Client: How does a small protein grip a surface where charged and polar side chains surround only a few greasy ones?

Consultant: That is the problem posed by this helical, lysine- and arginine-rich site on an RNA polymerase sigma-70 region 2 domain-containing protein from Poribacteria bacterium. Every structure and outcome here is a computed prediction, untested by experiment.

Client: The target is MTDDQRRDAELVRCILCGDETAFDALYKRHKSRLYGFIVNKIDDRRDAEELTNDTFLKAEEHLHTLQEPEKVLNWMFSIASQLIAGWHRRHKNPVRRKVTPTFTRLKVKPRRLLLSIRLPRNTQ

The starting 65-residue minibinder is MTVKEYFEKLPEKVQNDFYAYMKAKGLGDIDDYDDDELYDILADFFIENPQYIESEYAKLFLQLQ

Structure prediction before any mutation:
Amino acid sequence: MTDDQRRDAELVRCILCGDETAFDALYKRHKSRLYGFIVNKIDDRRDAEELTNDTFLKAEEHLHTLQEPEKVLNWMFSIASQLIAGWHRRHKNPVRRKVTPTFTRLKVKPRRLLLSIRLPRNTQ
Amino acid sequence: MTVKEYFEKLPEKVQNDFYAYMKAKGLGDIDDYDDDELYDILADFFIENPQYIESEYAKLFLQLQ
């Protein structure tokens, strides 16, 4: 286990214990790396910013299911990869209008619930 | 390979977990959705069930594009 993985695991445990600042720390540690990964794959900077935020929102929503806290970064890359793939399928098939393309994966509308964390999140 | 063909090749336990997931989300039946919509639902299922994310099946899923 690397020192970075150890620090990530500590942050995950703090988040699960209710430390509100710990998730912001995890975000700050990895946002640029995840954004760089996403923007290299989808070739749209605005959507890459949205998918980056969606990756962290999904991670926070489901963090309690992660059994190996030291693997949280790998888990977030897996989330990002799935969001990227969904983005490509929607933009390959523009007739997909049942759900908005930015949030086509959104049968669930996670945007409002999870953005409250960033408050912009409490921007209701 | 279509997303539905991919899904039909998953282990029965995984398929049953996905059916339960859809029911819990109020999403209806797989047959109500086209291939792109089914892709998105499966992606959310894998995200919400991380025990499957690093599986061989989840990695193949990303290549259905």

What about mutating the binder's phenylalanine 46 to serine and isoleucine 53 to tyrosine?

Consultant: Phe46 grazes the target's Gln82, and Ile53 rests against its Trp75 and Ser78. Predicted binding is weaker, with no reliable pose, and either mutation could be responsible.

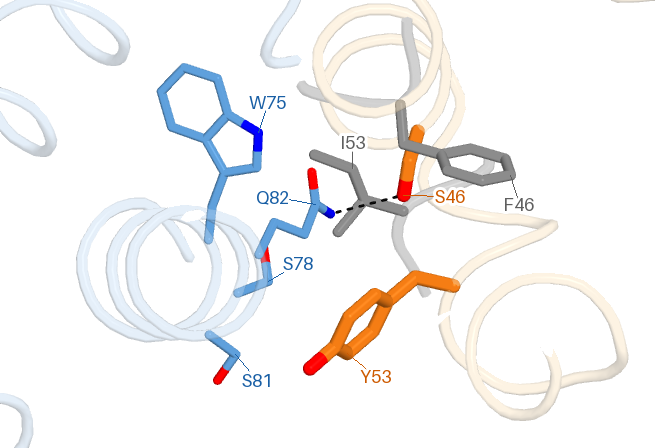
Tyr53 and Ser46 near target Trp75, Ser78 and Gln82, with old side chains gray, new ones orange and target residues blue. Dashes in these pictures mark polar contacts in a single prediction; the text goes by what most predictions agree on, which may be fewer bonds.

Client: Back on the starting binder, alanine 43 to lysine with glutamate 48 to arginine?

Consultant: Ala43 brushes target Gln82, and Glu48 lies against target His62. The variant scores below the start and has no dependable placement. Added positive charge may suit this basic surface poorly.

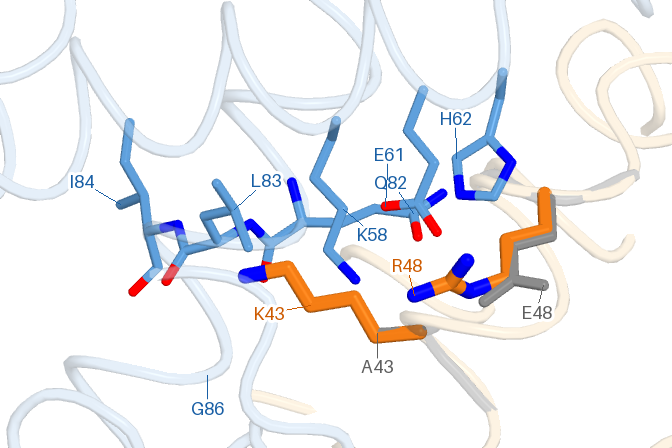
Arg48 and Lys43, overlaid on the earlier pose, near target Lys58, His62 and Gln82.

Client: Alanine 43 to valine and phenylalanine 46 to glutamine?

Consultant: Both originals just reach target Gln82. Predicted binding is about the same. Val43 packs against target Lys58 and Gln82, and Gln46 hydrogen-bonds to Gln82, but the binder's Ile47, Pro50 and Leu62 lose contacts, perhaps cancelling the gains.

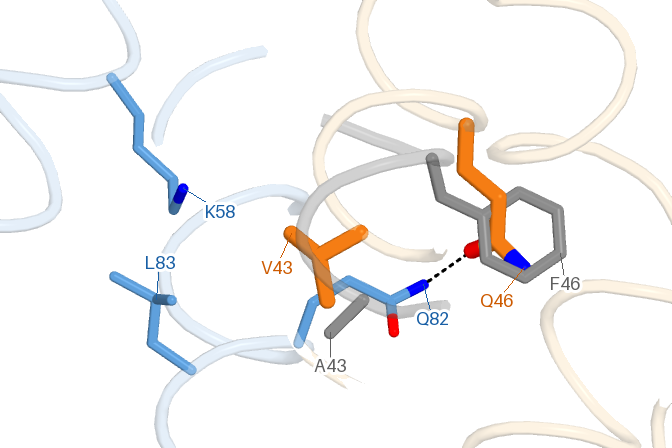
Val43 and Gln46 with target Lys58, Gln82 and Leu83.

Client: Aspartate 34 to asparagine and glutamate 37 to leucine?

Consultant: Neither has a steady partner on the target. The variant underperforms in silico, and its pose is uncertain. Lost contacts cannot explain that, though removing acids may lessen long-range attraction.

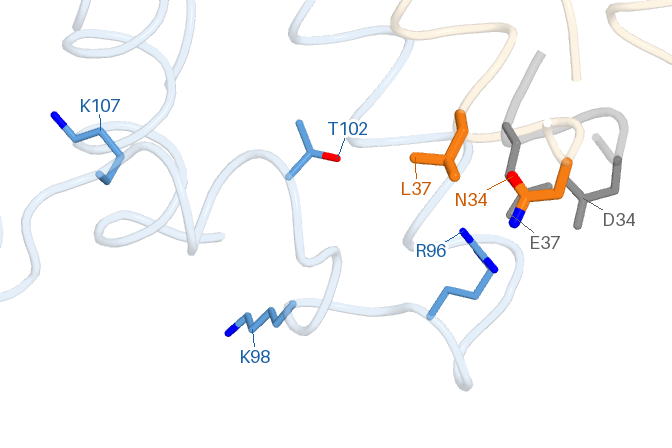
Leu37 and Asn34 with target Arg96, Lys98 and Lys107.

Client: Leucine 62 to phenylalanine and glutamine 65 to glutamate?

Consultant: Leu62, in the binder's fifth helix, packs against target Ser81 and Gln82, while the terminal Gln65 skims target Arg89 and Lys92. The pair is expected to reduce affinity. No clear pose emerges; the ring may be too bulky.

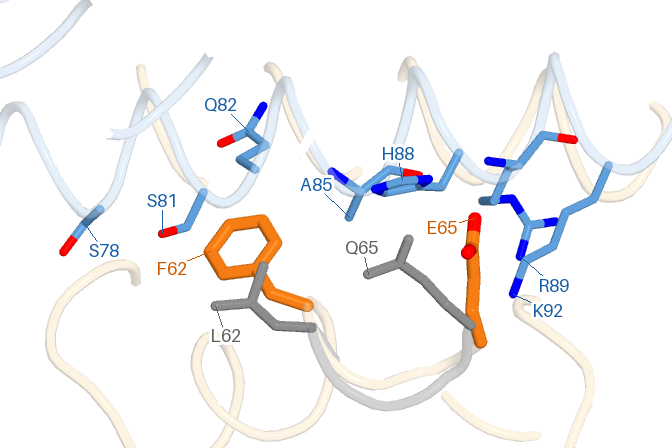
Phe62 and Glu65 with target Ser81, Gln82, Arg89 and Lys92.

Client: Tyrosine 39 to phenylalanine and phenylalanine 46 to leucine?

Consultant: Tyr39 covers target Ala85, Gly86 and Arg89; Phe46 is at the edge of target Gln82. The variant scores level with the start, although its pose is too uncertain to interpret. It is not kept.

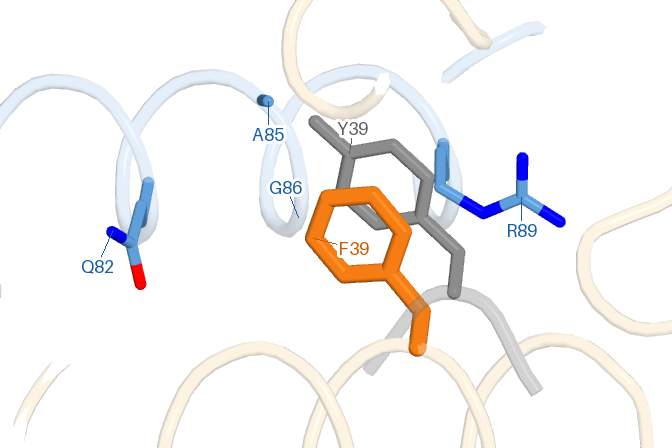
Tyrosine 39 to phenylalanine, beside target Ala85, Gly86 and Arg89.

Client: Aspartate 40 to glutamine and aspartate 44 to tyrosine?

Consultant: These acids in the binder's third helix form salt bridges, Asp40 with target Arg90 and Asp44 with target Lys58. The modelled interaction gets weaker, without a settled pose, plausibly because neutral replacements cannot pair with those charges.

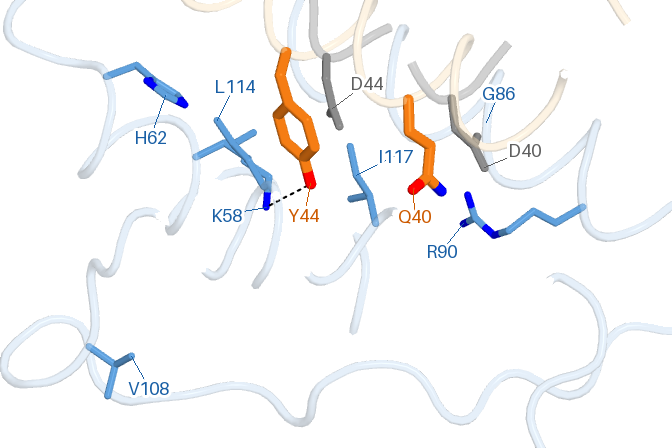
Gln40 and Tyr44 with target Lys58 and Arg90.

Client: Isoleucine 47 to serine and leucine 64 to isoleucine?

Consultant: Ile47 nestles against target Lys58, Ile79 and Gln82, whereas Leu64 hardly reaches target Arg89. This scores below the start, with no trustworthy placement. I suspect serine is too small and polar for that patch, but the mutations are not separated.

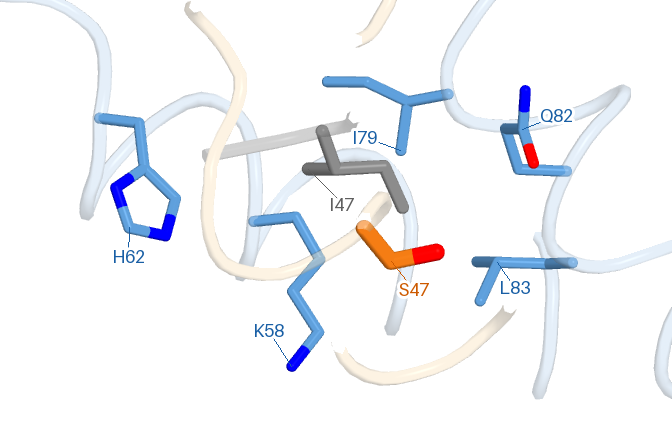
Isoleucine 47 to serine, among target Lys58, Ile79 and Gln82.

Client: Glutamate 48 to arginine with glutamine 65 to glutamate?

Consultant: Glu48 leans on target His62, and Gln65 lightly meets target Arg89 and Lys92. Predicted binding is weaker and the pose unresolved. Each mutation has now appeared in two weaker variants, neither of them alone.

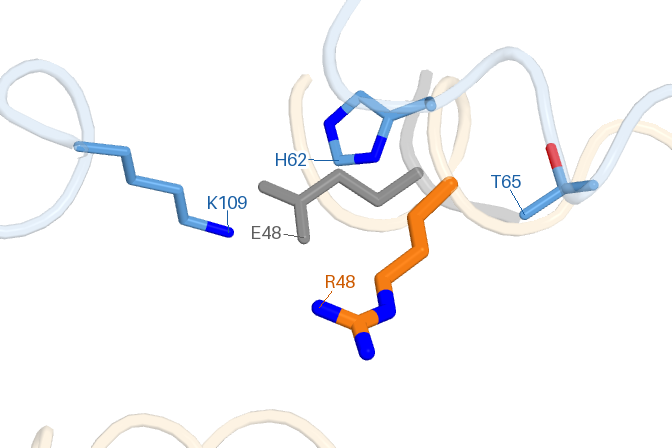
Glutamate 48 to arginine, near target His62, Thr65 and Lys109.

Client: Tyrosine 39 to phenylalanine with isoleucine 53 to leucine?

Consultant: Tyr39 lies over target Ala85, Gly86 and Arg89, and Ile53 meets target Trp75 and Ser78. This variant outperforms the start in silico and becomes the current lead. The pose shifts: Phe39 keeps the same partners, Leu53 retains only Ser78, and binder Gln65 hydrogen-bonds to target Lys92. The binder may sit better overall, though neither mutation can take sole credit.

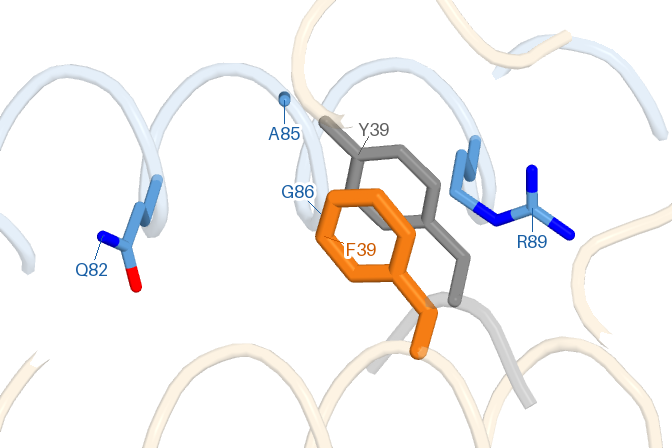
Tyrosine 39 to phenylalanine, against target Ala85, Gly86 and Arg89.

Client: On that lead, phenylalanine 46 to tyrosine?

Consultant: Phe46 makes only glancing contact with target Gln82. Predicted affinity is essentially unchanged, so the lead stays. Tyr46 is equally peripheral, and its hydroxyl apparently finds no partner.

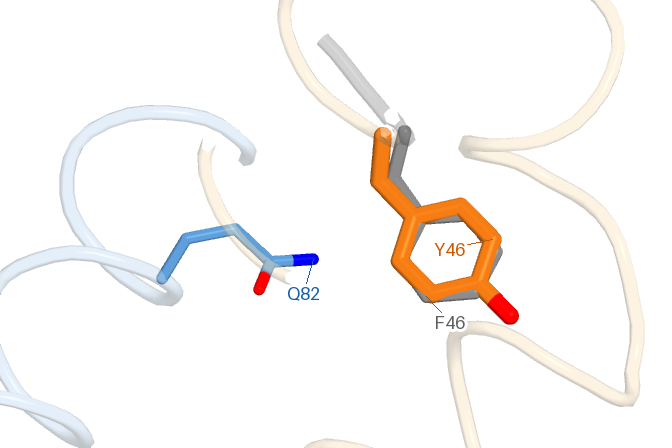
Phenylalanine 46 to tyrosine, beside target Gln82.

Client: Phenylalanine 39 back to tyrosine, with glutamate 48 to histidine?

Consultant: Phe39 spans target Ala85, Gly86 and Arg89, and Glu48 touches target His62. The variant ties with the current lead in silico and is set aside. Tyr39 loses Gly86, while His48 hydrogen-bonds to target His62 and Thr65. Binder Lys25 pairs with target Glu61, but binder Asp44 also approaches that acid, and repulsion may offset the gains.

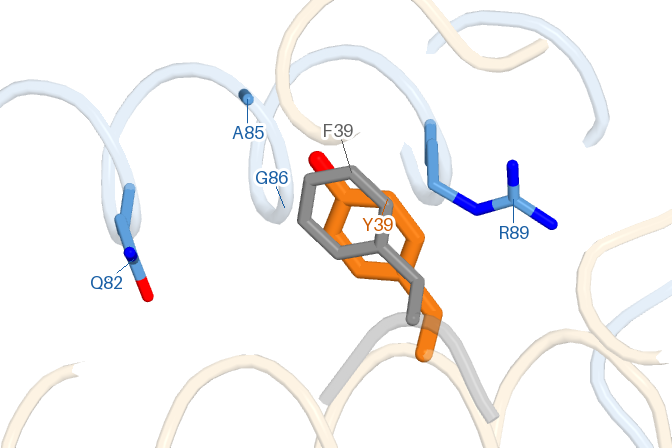
Phenylalanine 39 to tyrosine, near target Ala85, Gly86 and Arg89.

Client: Isoleucine 47 to arginine?

Consultant: In the current lead, Ile47 packs against target Lys58, His62 and Ile79. Predicted binding is far weaker, and no convincing pose remains. Arginine probably spoils a nonpolar contact while bringing positive charge next to Lys58.

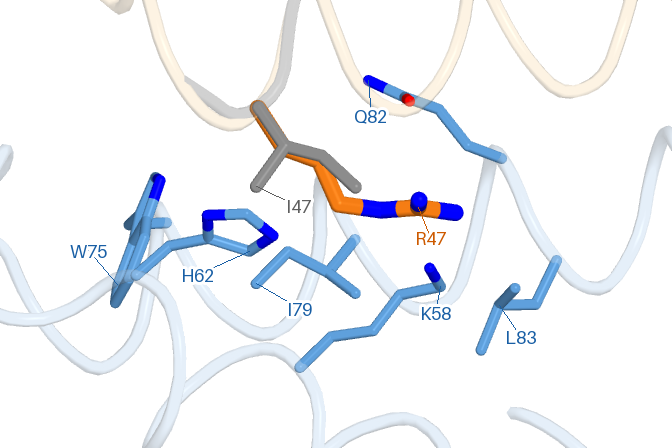
Isoleucine 47 to arginine, overlaid on the earlier pose, among target Lys58, His62 and Ile79.

Client: Leucine 62 to phenylalanine, by itself?

Consultant: Leu62 still sits against target Ser81 and Gln82. The variant scores far below the current lead and lacks a reliable pose. This isolates the mutation, suggesting that a rigid ring fits badly against the target helix here.

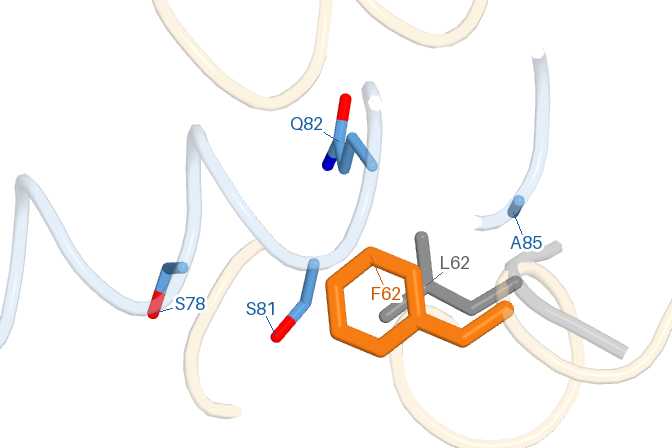
Leucine 62 to phenylalanine, beside target Ser81 and Gln82.

Client: Phenylalanine 61 to histidine?

Consultant: Phe61, also in the fifth helix, has no stable target contact. The modelled interaction gets much stronger, making this the current lead. His61 hydrogen-bonds to target Gln82, as does the backbone of binder Ala58, although binder Ile47 loses target His62. Histidine's ring nitrogens can engage a glutamine amide as phenylalanine cannot, which likely explains the gain.

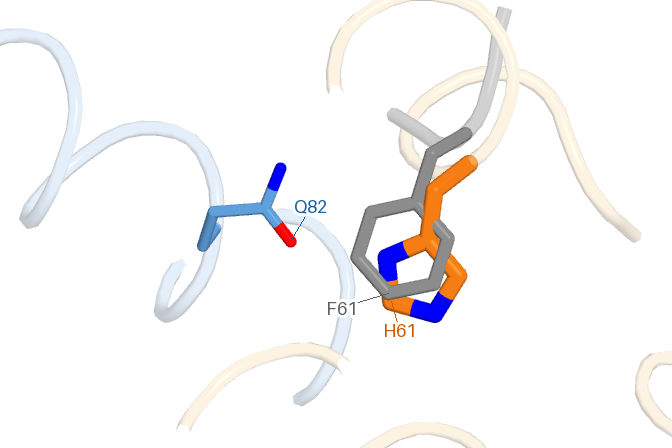
Phenylalanine 61 to histidine, with target Gln82.

Client: Phenylalanine 46 to tyrosine together with glutamine 51 to lysine?

Consultant: Phe46 grazes target Gln82, and Gln51 has no lasting contact. The pair is expected to enhance affinity, and both join the current lead. Neither new residue adds a contact, but binder Asp36 now packs against target Arg89, and binder Ile47 against Gln82. Tyr46 alone was neutral earlier, so Lys51 or the combination may act indirectly.

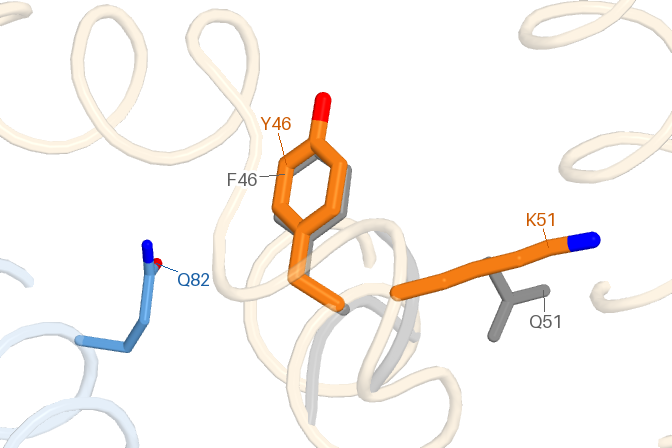
Tyr46 and Lys51, with target Gln82.

Client: Alanine 43 to leucine?

Consultant: Ala43 now fits against target Gln82. This variant underperforms the current lead in silico by a wide margin. Leu43 additionally reaches target Leu83, but the pose shifts, breaking binder Asp40's salt bridge to target Arg90 and the packing just gained. Leucine seems to wedge the helices apart.

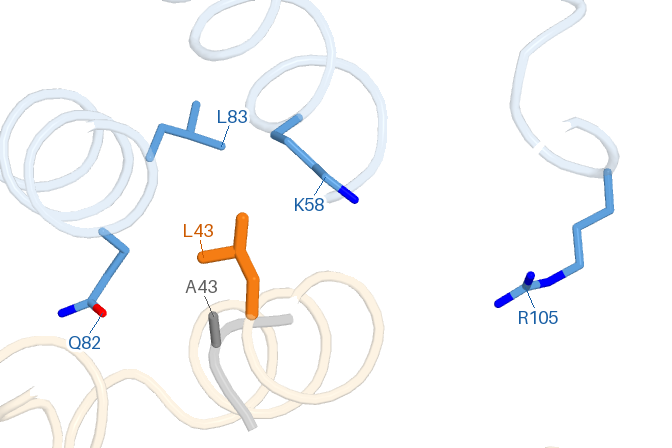
Alanine 43 to leucine, among target Lys58, Gln82 and Leu83.

Client: Proline 50 to arginine and alanine 58 to methionine?

Consultant: Pro50, in the binder's fourth helix, rests on target Thr65, and Ala58's backbone bonds to target Gln82. Predicted binding is much weaker, with no definite pose. Either longer side chain could crowd the interface, and losing proline may alter the helix.

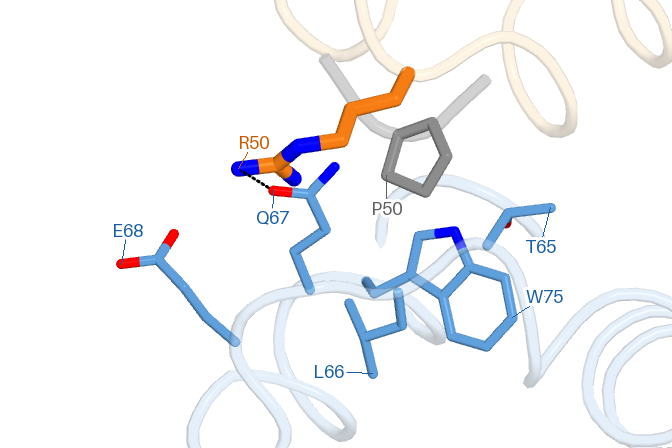
Proline 50 to arginine, near target Thr65 and Trp75.

Client: Aspartate 36 to serine?

Consultant: Asp36 forms salt bridges with target Arg89 and Arg96. The variant scores about even with the current lead and is not adopted. Ser36 only brushes target Arg89 and Arg90, but the pose shifts and binder Val3 packs against Arg89, possibly compensating.

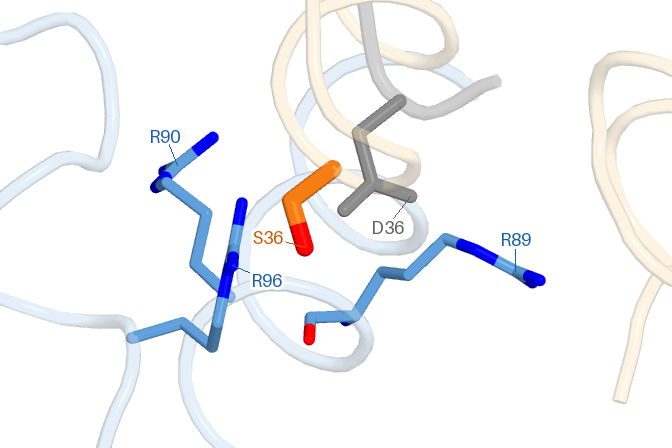
Aspartate 36 to serine, with target Arg89, Arg90 and Arg96.

Client: Which design comes out best overall?

Consultant: The one carrying Phe39, Tyr46, Lys51, Leu53 and His61. It has a confidently modelled interface and scores far above the start: MTVKEYFEKLPEKVQNDFYAYMKAKGLGDIDDYDDDELFDILADFYIENPKYLESEYAKLHLQLQ

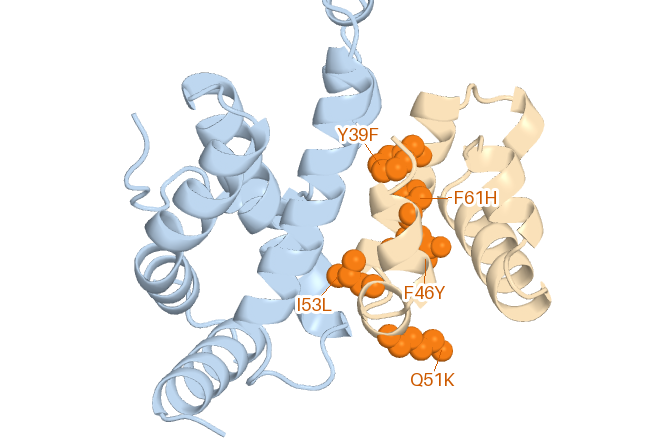
The final complex, with the target pale blue, the binder pale orange and mutated side chains as orange spheres.

Client: So what does this target want from a binder?

Consultant: The predictions favor hydrogen-bonding partners for target Gln82, above all binder His61, surrounded by closely fitted nonpolar residues. On the binder, that means isoleucine at 47 against the target's Ile79 and Leu83, leucine at 62, a small side chain at 43, and an aromatic ring at 39 over the target's Ala85 and Gly86. Binder Pro50 and Leu53 extend the contact to target Thr65 and Ser78.

They also favor acids facing the basic rim: binder Asp35, Asp40 and Asp44 pair with target Arg89, Arg90 and Lys58, respectively, while binder Asp36 appears replaceable. Avoid arginine at binder position 47, phenylalanine at 62 and leucine at 43. On the less certain evidence of paired mutations, also avoid arginine at 48, enlarging 50 and 58 together, and removing acids in pairs from in or beside the third helix.